Designing a nanobody against a CENP-V/GFA domain-containing protein

The target is a CENP-V/GFA domain-containing protein from Alphaproteobacteria: MSEQHEGGCLCGATRYVFSGAPRFAIRCYCRDCQRVSGGGHAPQIAVGRDGLTVTGALKIHRRTAESGSDLEFGFCGECGSPLTKSTSRAPEIAFLYVGSLDNPAIVAEFKPVFEAARQPWDQG

The starting nanobody, numbered sequentially rather than by an antibody scheme, is: QLQLVESGGGLVQAGGSLRLSCTASGSYFLMGWFRQGPGKEREFVAYIFADSGSPYYADSVKGRFTISRDNAKNTLYLQMNSLKSEDTAVYYCAALRINSPIEYVWGKGTRVTVSS

All structures and binding outcomes here are computed predictions, and none has been measured experimentally.

How does the N99L and I102M variant stack up against the starting design? The binder's Asn99 hydrogen bonds to the backbone of target Phe114, while Ile102 rests against the target's Phe95 and Phe114. The variant falls behind in predicted binding and has no reliable pose. Leucine cannot make a side-chain hydrogen bond, and flexible methionine may fit the rings less well, so either could be responsible.

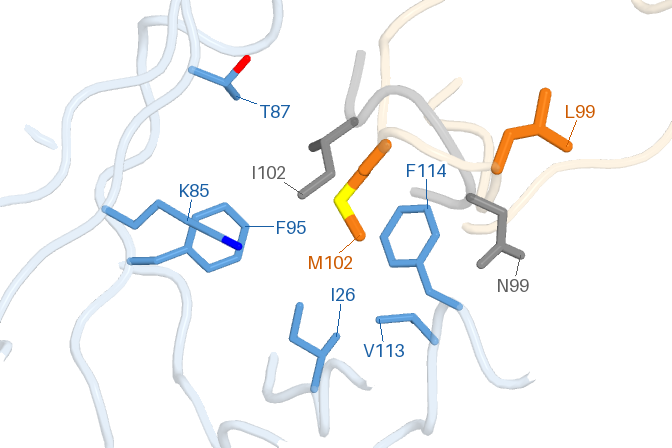
N99L and I102M near target Phe95 and Phe114, with old side chains gray, new ones orange and target residues blue. Only one of the repeated predictions is pictured each time, with dashes for its possible hydrogen bonds; the text counts only contacts that most of the models share.

Are Y56M and Y104W a help, a hindrance or neither? The binder's Tyr56 touches target Ala21 and Arg23, hydrogen bonding to the Ala21 backbone. Its Tyr104 bonds backbone to backbone with target Arg89 and touches Ala90 and Ile93. Neither, the prediction says, so the starting design remains the current lead. Met56 loses the hydrogen bond, Trp104 adds one to target Glu92, and their other contacts persist. The loss and gain may cancel.

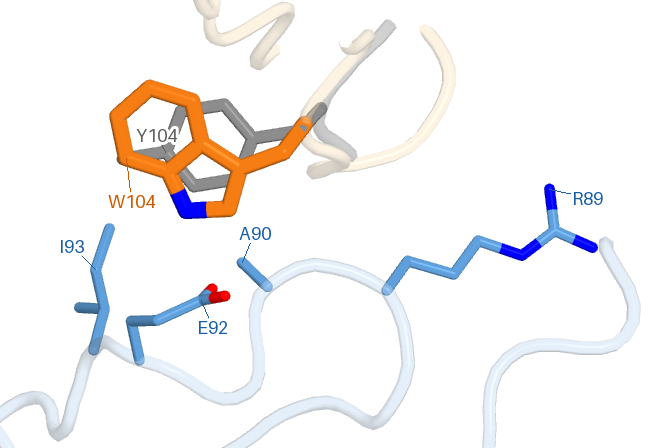
Y104W beside target Arg89, Ala90, Glu92 and Ile93.

Which is predicted to bind more strongly, the current lead or its I98V and E103W variant? The binder's Ile98 touches target Val113, and Glu103 forms a salt bridge with target Arg89. The current lead is predicted to be stronger. The variant cannot be placed confidently, but a smaller hydrophobic side chain and a missing charge pair are both plausible costs.

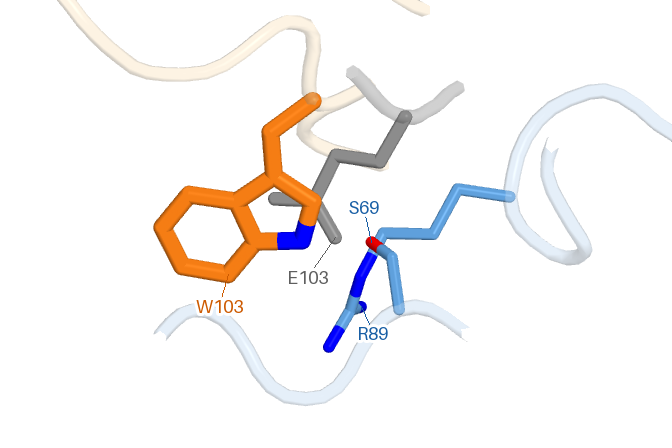
E103W beside target Ser69 and Arg89.

Are D51T and E103N expected to make the nanobody bind more tightly? Its Asp51 and Glu103 form salt bridges with target Lys111 and Arg89, respectively. No, predicted binding is far weaker, and no dependable pose emerges. Neutralizing both acids probably deprives these positive target residues of useful partners.

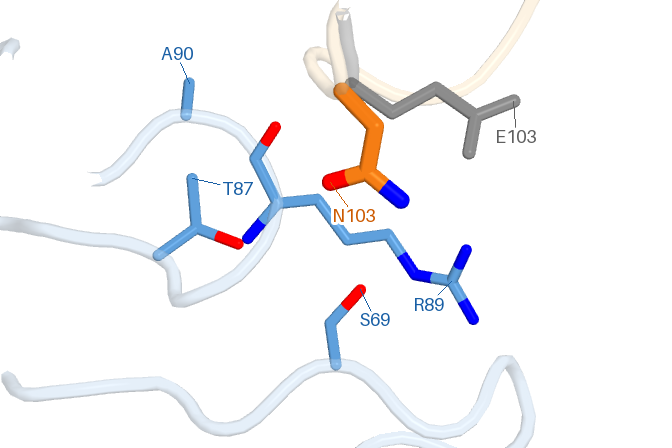
E103N laid onto the earlier design's pose, near target Ser69 and Arg89.

Where do Y47I and S100T leave the design relative to the current lead? The binder's Tyr47 lies against target Arg23 and hydrogen bonds to its backbone, while Ser100 touches target Phe114. The variant trails in predicted binding, with an uncertain pose. Isoleucine's lack of a hydrogen-bonding group may matter, though threonine's extra methyl could also interfere.

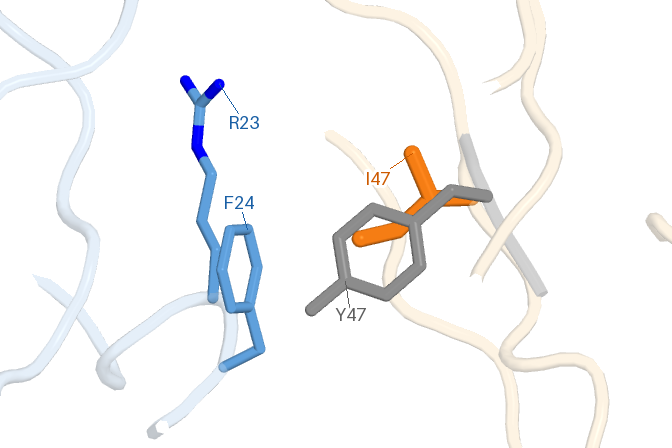
Y47I laid onto the earlier design's pose, beside target Arg23 and Phe24.

What is the verdict on I98L and N99G? The binder's Ile98 meets target Val113, and Asn99 bonds to the backbone of target Phe114. The pair is a predicted hindrance. There is no trustworthy pose to explain why, but altered branching or glycine's flexibility might unsettle this binder loop.

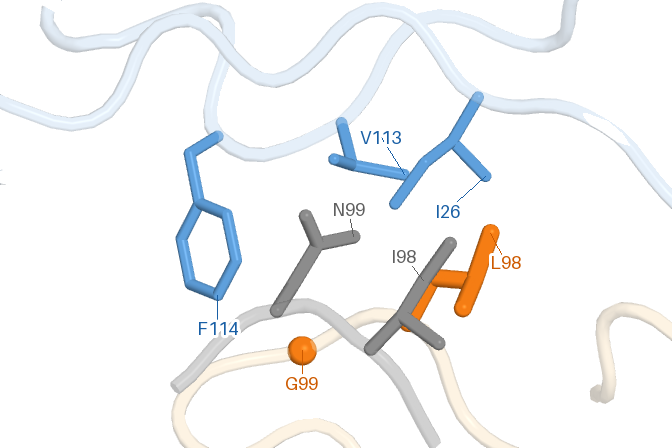
I98L and N99G near target Ile26, Val113 and Phe114.

Which ranks higher for modelled binding, the S100D and P101E variant or the current lead? The binder's Ser100 touches target Phe114, and Pro101 sits against the target's loop residues Ser67 and Arg89. The variant is predicted to be stronger and becomes the current lead, carrying both replacements forward.

Glu101 hydrogen bonds to target Ser67 and Ser69 and forms a salt bridge with Arg89, while Asp100 only grazes target Phe114. The binder's Ile98 and Trp106 also gain contacts with target Phe114 and Glu92, respectively. A carboxylate suits a patch of hydroxyls beside a positive charge, which may explain the gain, although neither replacement is tested alone.

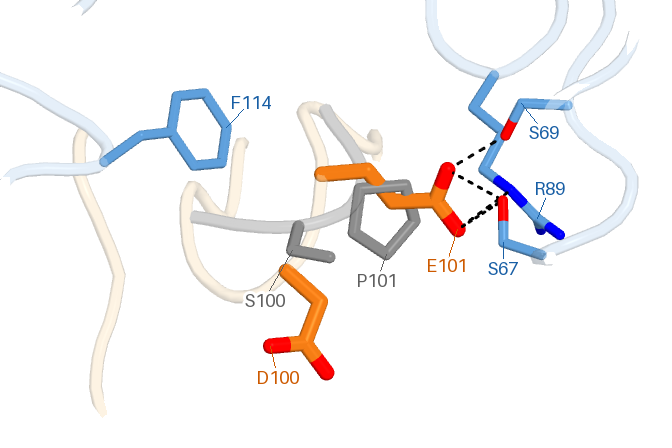
S100D and P101E with target Ser67, Ser69, Arg89 and Phe114.

Does adding F49L and A50R tighten predicted binding? The binder's Phe49 lies against target Phe24 and Lys111, whereas Ala50 has no consistent partner. No, modelled binding is about the same, and neither replacement is kept. Leu49 only brushes target Phe24, and Arg50 finds no lasting contact. Target Glu92 gains a hydrogen bond from binder Tyr104 but loses touch with Trp106. The contacts do not clearly explain why the reduced packing is tolerated.

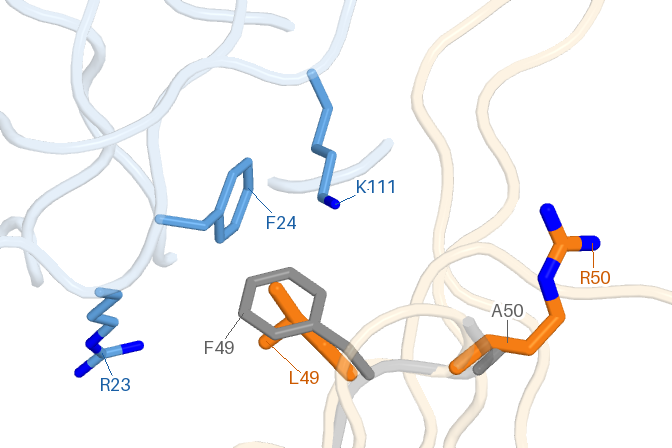
F49L and A50R near target Arg23, Phe24 and Lys111.

How does the L30F and Y56S variant compare with the current lead? The binder's Leu30 touches target Phe24, while Tyr56 bonds to the backbone of target Ala21 and leans on Arg23. The variant is predicted to fall far behind, with no convincing pose. Phenylalanine may crowd target Phe24, and serine is probably too short to replace tyrosine's contacts.

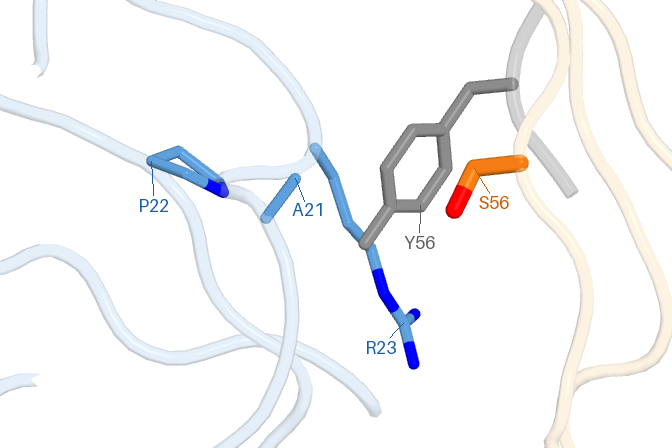
Y56S beside target Ala21, Pro22 and Arg23.

Do I98Y and I102E help, hinder or make no difference? The binder's Ile98 and Ile102 both touch target Phe114, along with target Val113 and Phe95, respectively. The replacements hinder predicted binding greatly. The pose is unresolved, but putting a charge against aromatic rings is probably costly, and tyrosine's bulk may add to the problem.

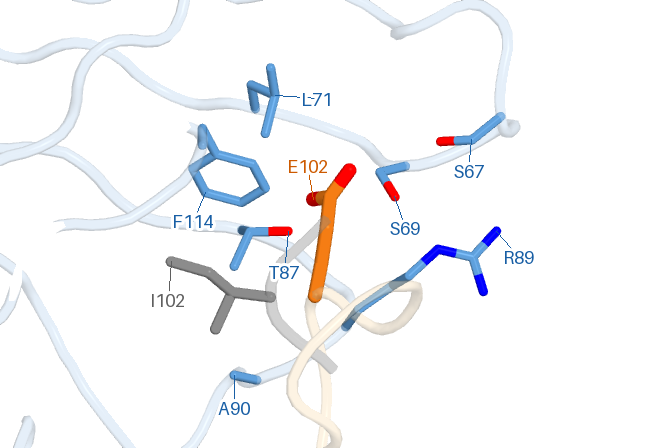
I102E laid onto the earlier design's pose, near target Thr87, Arg89 and Phe114.

Which is computed to be stronger, the current lead or the Y56W and L96M variant? The binder's Tyr56 engages the target's Ala21 backbone and Arg23, and Leu96 rests on target Phe24. The prediction favors the current lead. Trp56 touches both of tyrosine's partners without the hydrogen bond, Met96 still meets target Phe24, and binder Trp106 loses target Glu92. These losses may add up, though the earlier variant containing Y56M loses the same hydrogen bond and stays level.

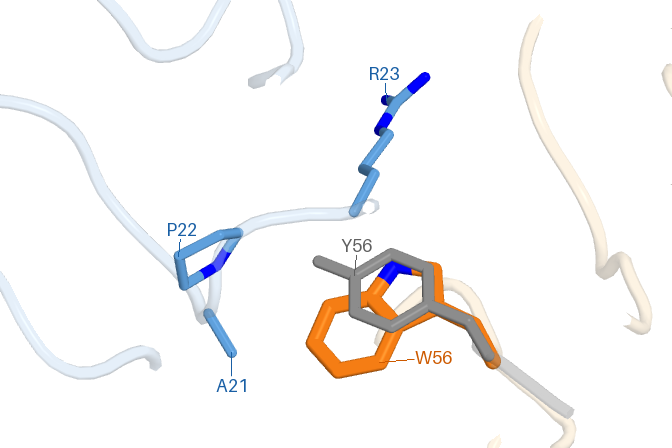
Y56W beside target Ala21, Pro22 and Arg23.

Is modelled binding tighter with L96V and I98W? The binder's Leu96 contacts target Phe24, and Ile98 contacts target Val113 and Phe114. No, it is predicted to be weaker. Val96 has no steady contact, while Trp98 keeps its partners and adds target Ile26. The binder's Phe29 also reaches target Ile26, and its Ser54 bonds to target Glu109. However, binder Phe34 loses target Glu92, and binder Tyr56 loses its hold on target Ala21 and Arg23. The changed sizes may shift the nanobody, sacrificing more than the new contacts repay.

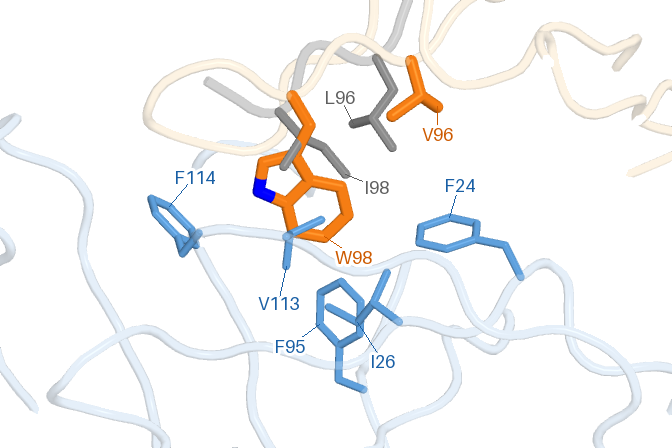
L96V and I98W with target Phe24, Ile26, Val113 and Phe114.

How do E101M and I102Y stack up against the current lead? The binder's Glu101 bonds with target Ser67, Ser69 and Arg89, while Ile102 nestles against target Phe95 and Phe114. The variant lands far behind in modelled binding, without a credible pose. Methionine cannot reproduce glutamate's polar network, and tyrosine may be too large for isoleucine's place.

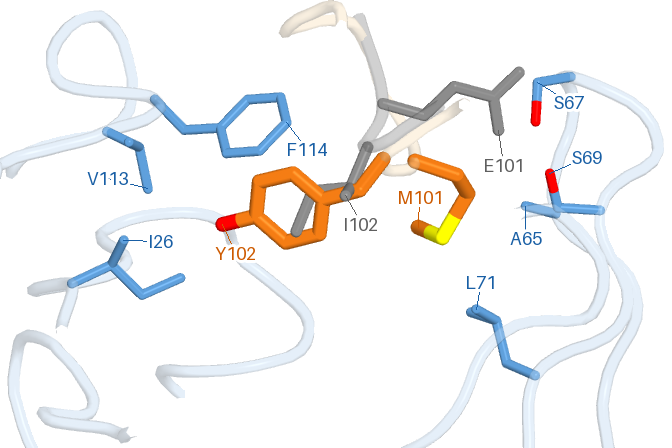
E101M and I102Y near target Ser67, Ser69 and Phe114.

Are Y47R and N99S a help, a hindrance or neither? The binder's Tyr47 lies along target Arg23 and bonds to its backbone, while Asn99 now only skims target Phe114. The replacements are a large predicted help, and both join the current lead.

Arg47 keeps the backbone hydrogen bond without the packing, and Ser99 still hardly meets target Phe114. Elsewhere, binder Phe29 gains contact with target Ile26, and binder Ser52 gains a backbone hydrogen bond with target Lys111. The local contacts do not explain so large a gain. The nanobody may settle better as a whole, but neither replacement can take the credit alone.

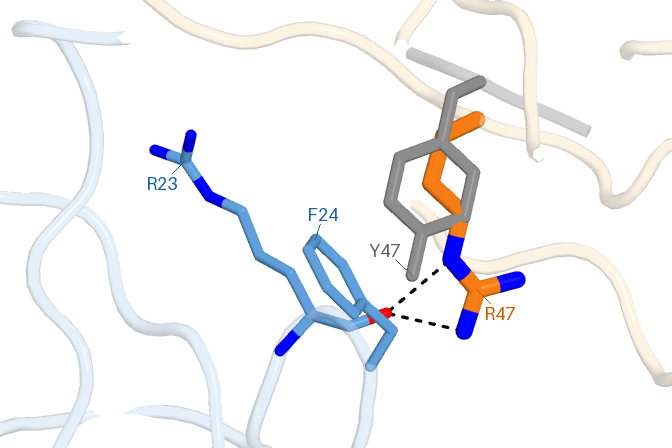
Y47R beside target Arg23 and Phe24.

Which is expected to bind more strongly, the F49D and E101S variant or the current lead? The binder's Phe49 touches target Phe24 and Lys111, and Glu101 links target Ser67, Ser69 and Arg89. The current lead is predicted to be far stronger, and the variant's placement is uncertain. Aspartate is probably a poor neighbor for target Phe24, while serine lacks glutamate's reach and charge.

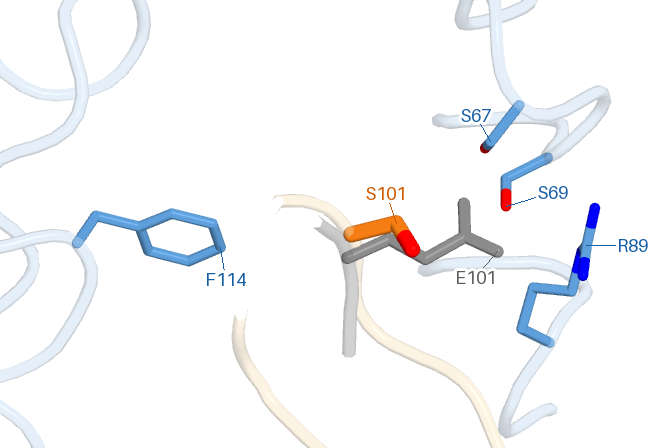
E101S near target Ser67, Ser69 and Arg89.

Is the L30A and E103K variant predicted to bind more tightly than the current lead? The binder's Leu30 touches target Phe24, and Glu103 rests against target Arg89, now without a salt bridge. No, the variant is expected to bind far less tightly. Ala30 makes no steady contact, and Lys103 scarcely reaches target Arg89. The binder also loses Ser52's bond to target Lys111, Tyr56's packing against target Ala21 and Glu101's packing against target Arg89. Lost hydrophobic contact and repulsion between positive charges are both likely contributors.

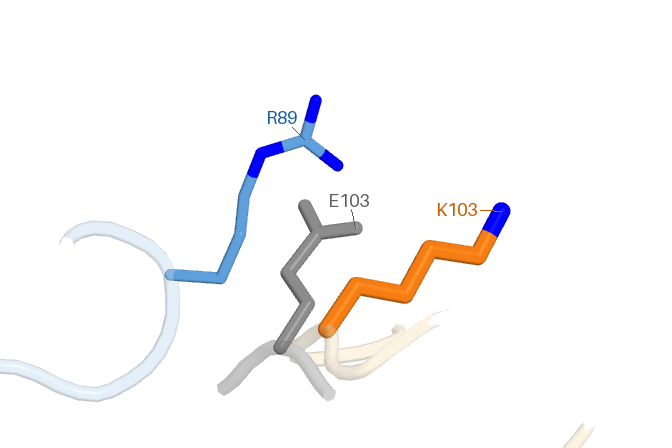
E103K beside target Arg89.

The best design overall carries Y47R, N99S, S100D and P101E. It is predicted to bind far better than the starting nanobody, with moderate confidence in its modelled interface.

Its sequence is: QLQLVESGGGLVQAGGSLRLSCTASGSYFLMGWFRQGPGKEREFVARIFADSGSPYYADSVKGRFTISRDNAKNTLYLQMNSLKSEDTAVYYCAALRISDEIEYVWGKGTRVTVSS

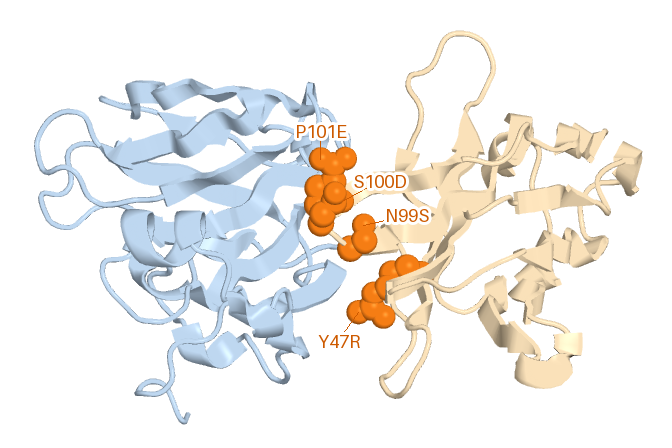
The whole final complex, with the target pale blue, the binder pale orange and the side chains changed by Y47R, N99S, S100D and P101E as orange spheres.

The predictions favor a binder that covers two hydrophobic patches with side chains of the proper size. Its Phe29, Leu30, Phe49 and Leu96 gather around target Phe24, although leucine at 49 is tolerated alongside A50R. Its Ile98 and Ile102 cover the target's Phe95, Val113 and Phe114, and every variant replacing either isoleucine fares worse.

Around these patches, the predictions favor acids facing positive target residues: Asp51 at target Lys111, and Glu101 and Glu103 at target Arg89, with Glu101 also reaching target Ser67 and Ser69. The binder's Arg47, Tyr56 and Tyr104 supply hydrogen bonds to the target's backbone, and its small, polar Ser99 and Asp100 belong to favored pairs despite making little contact.

Because replacements come in pairs, advice on any single position is an inference. Taken together, the predictions argue against neutralizing or reversing the acids that face target Lys111 and Arg89, putting charges on the hydrophobic patches, or markedly shrinking or enlarging the side chains that cover them.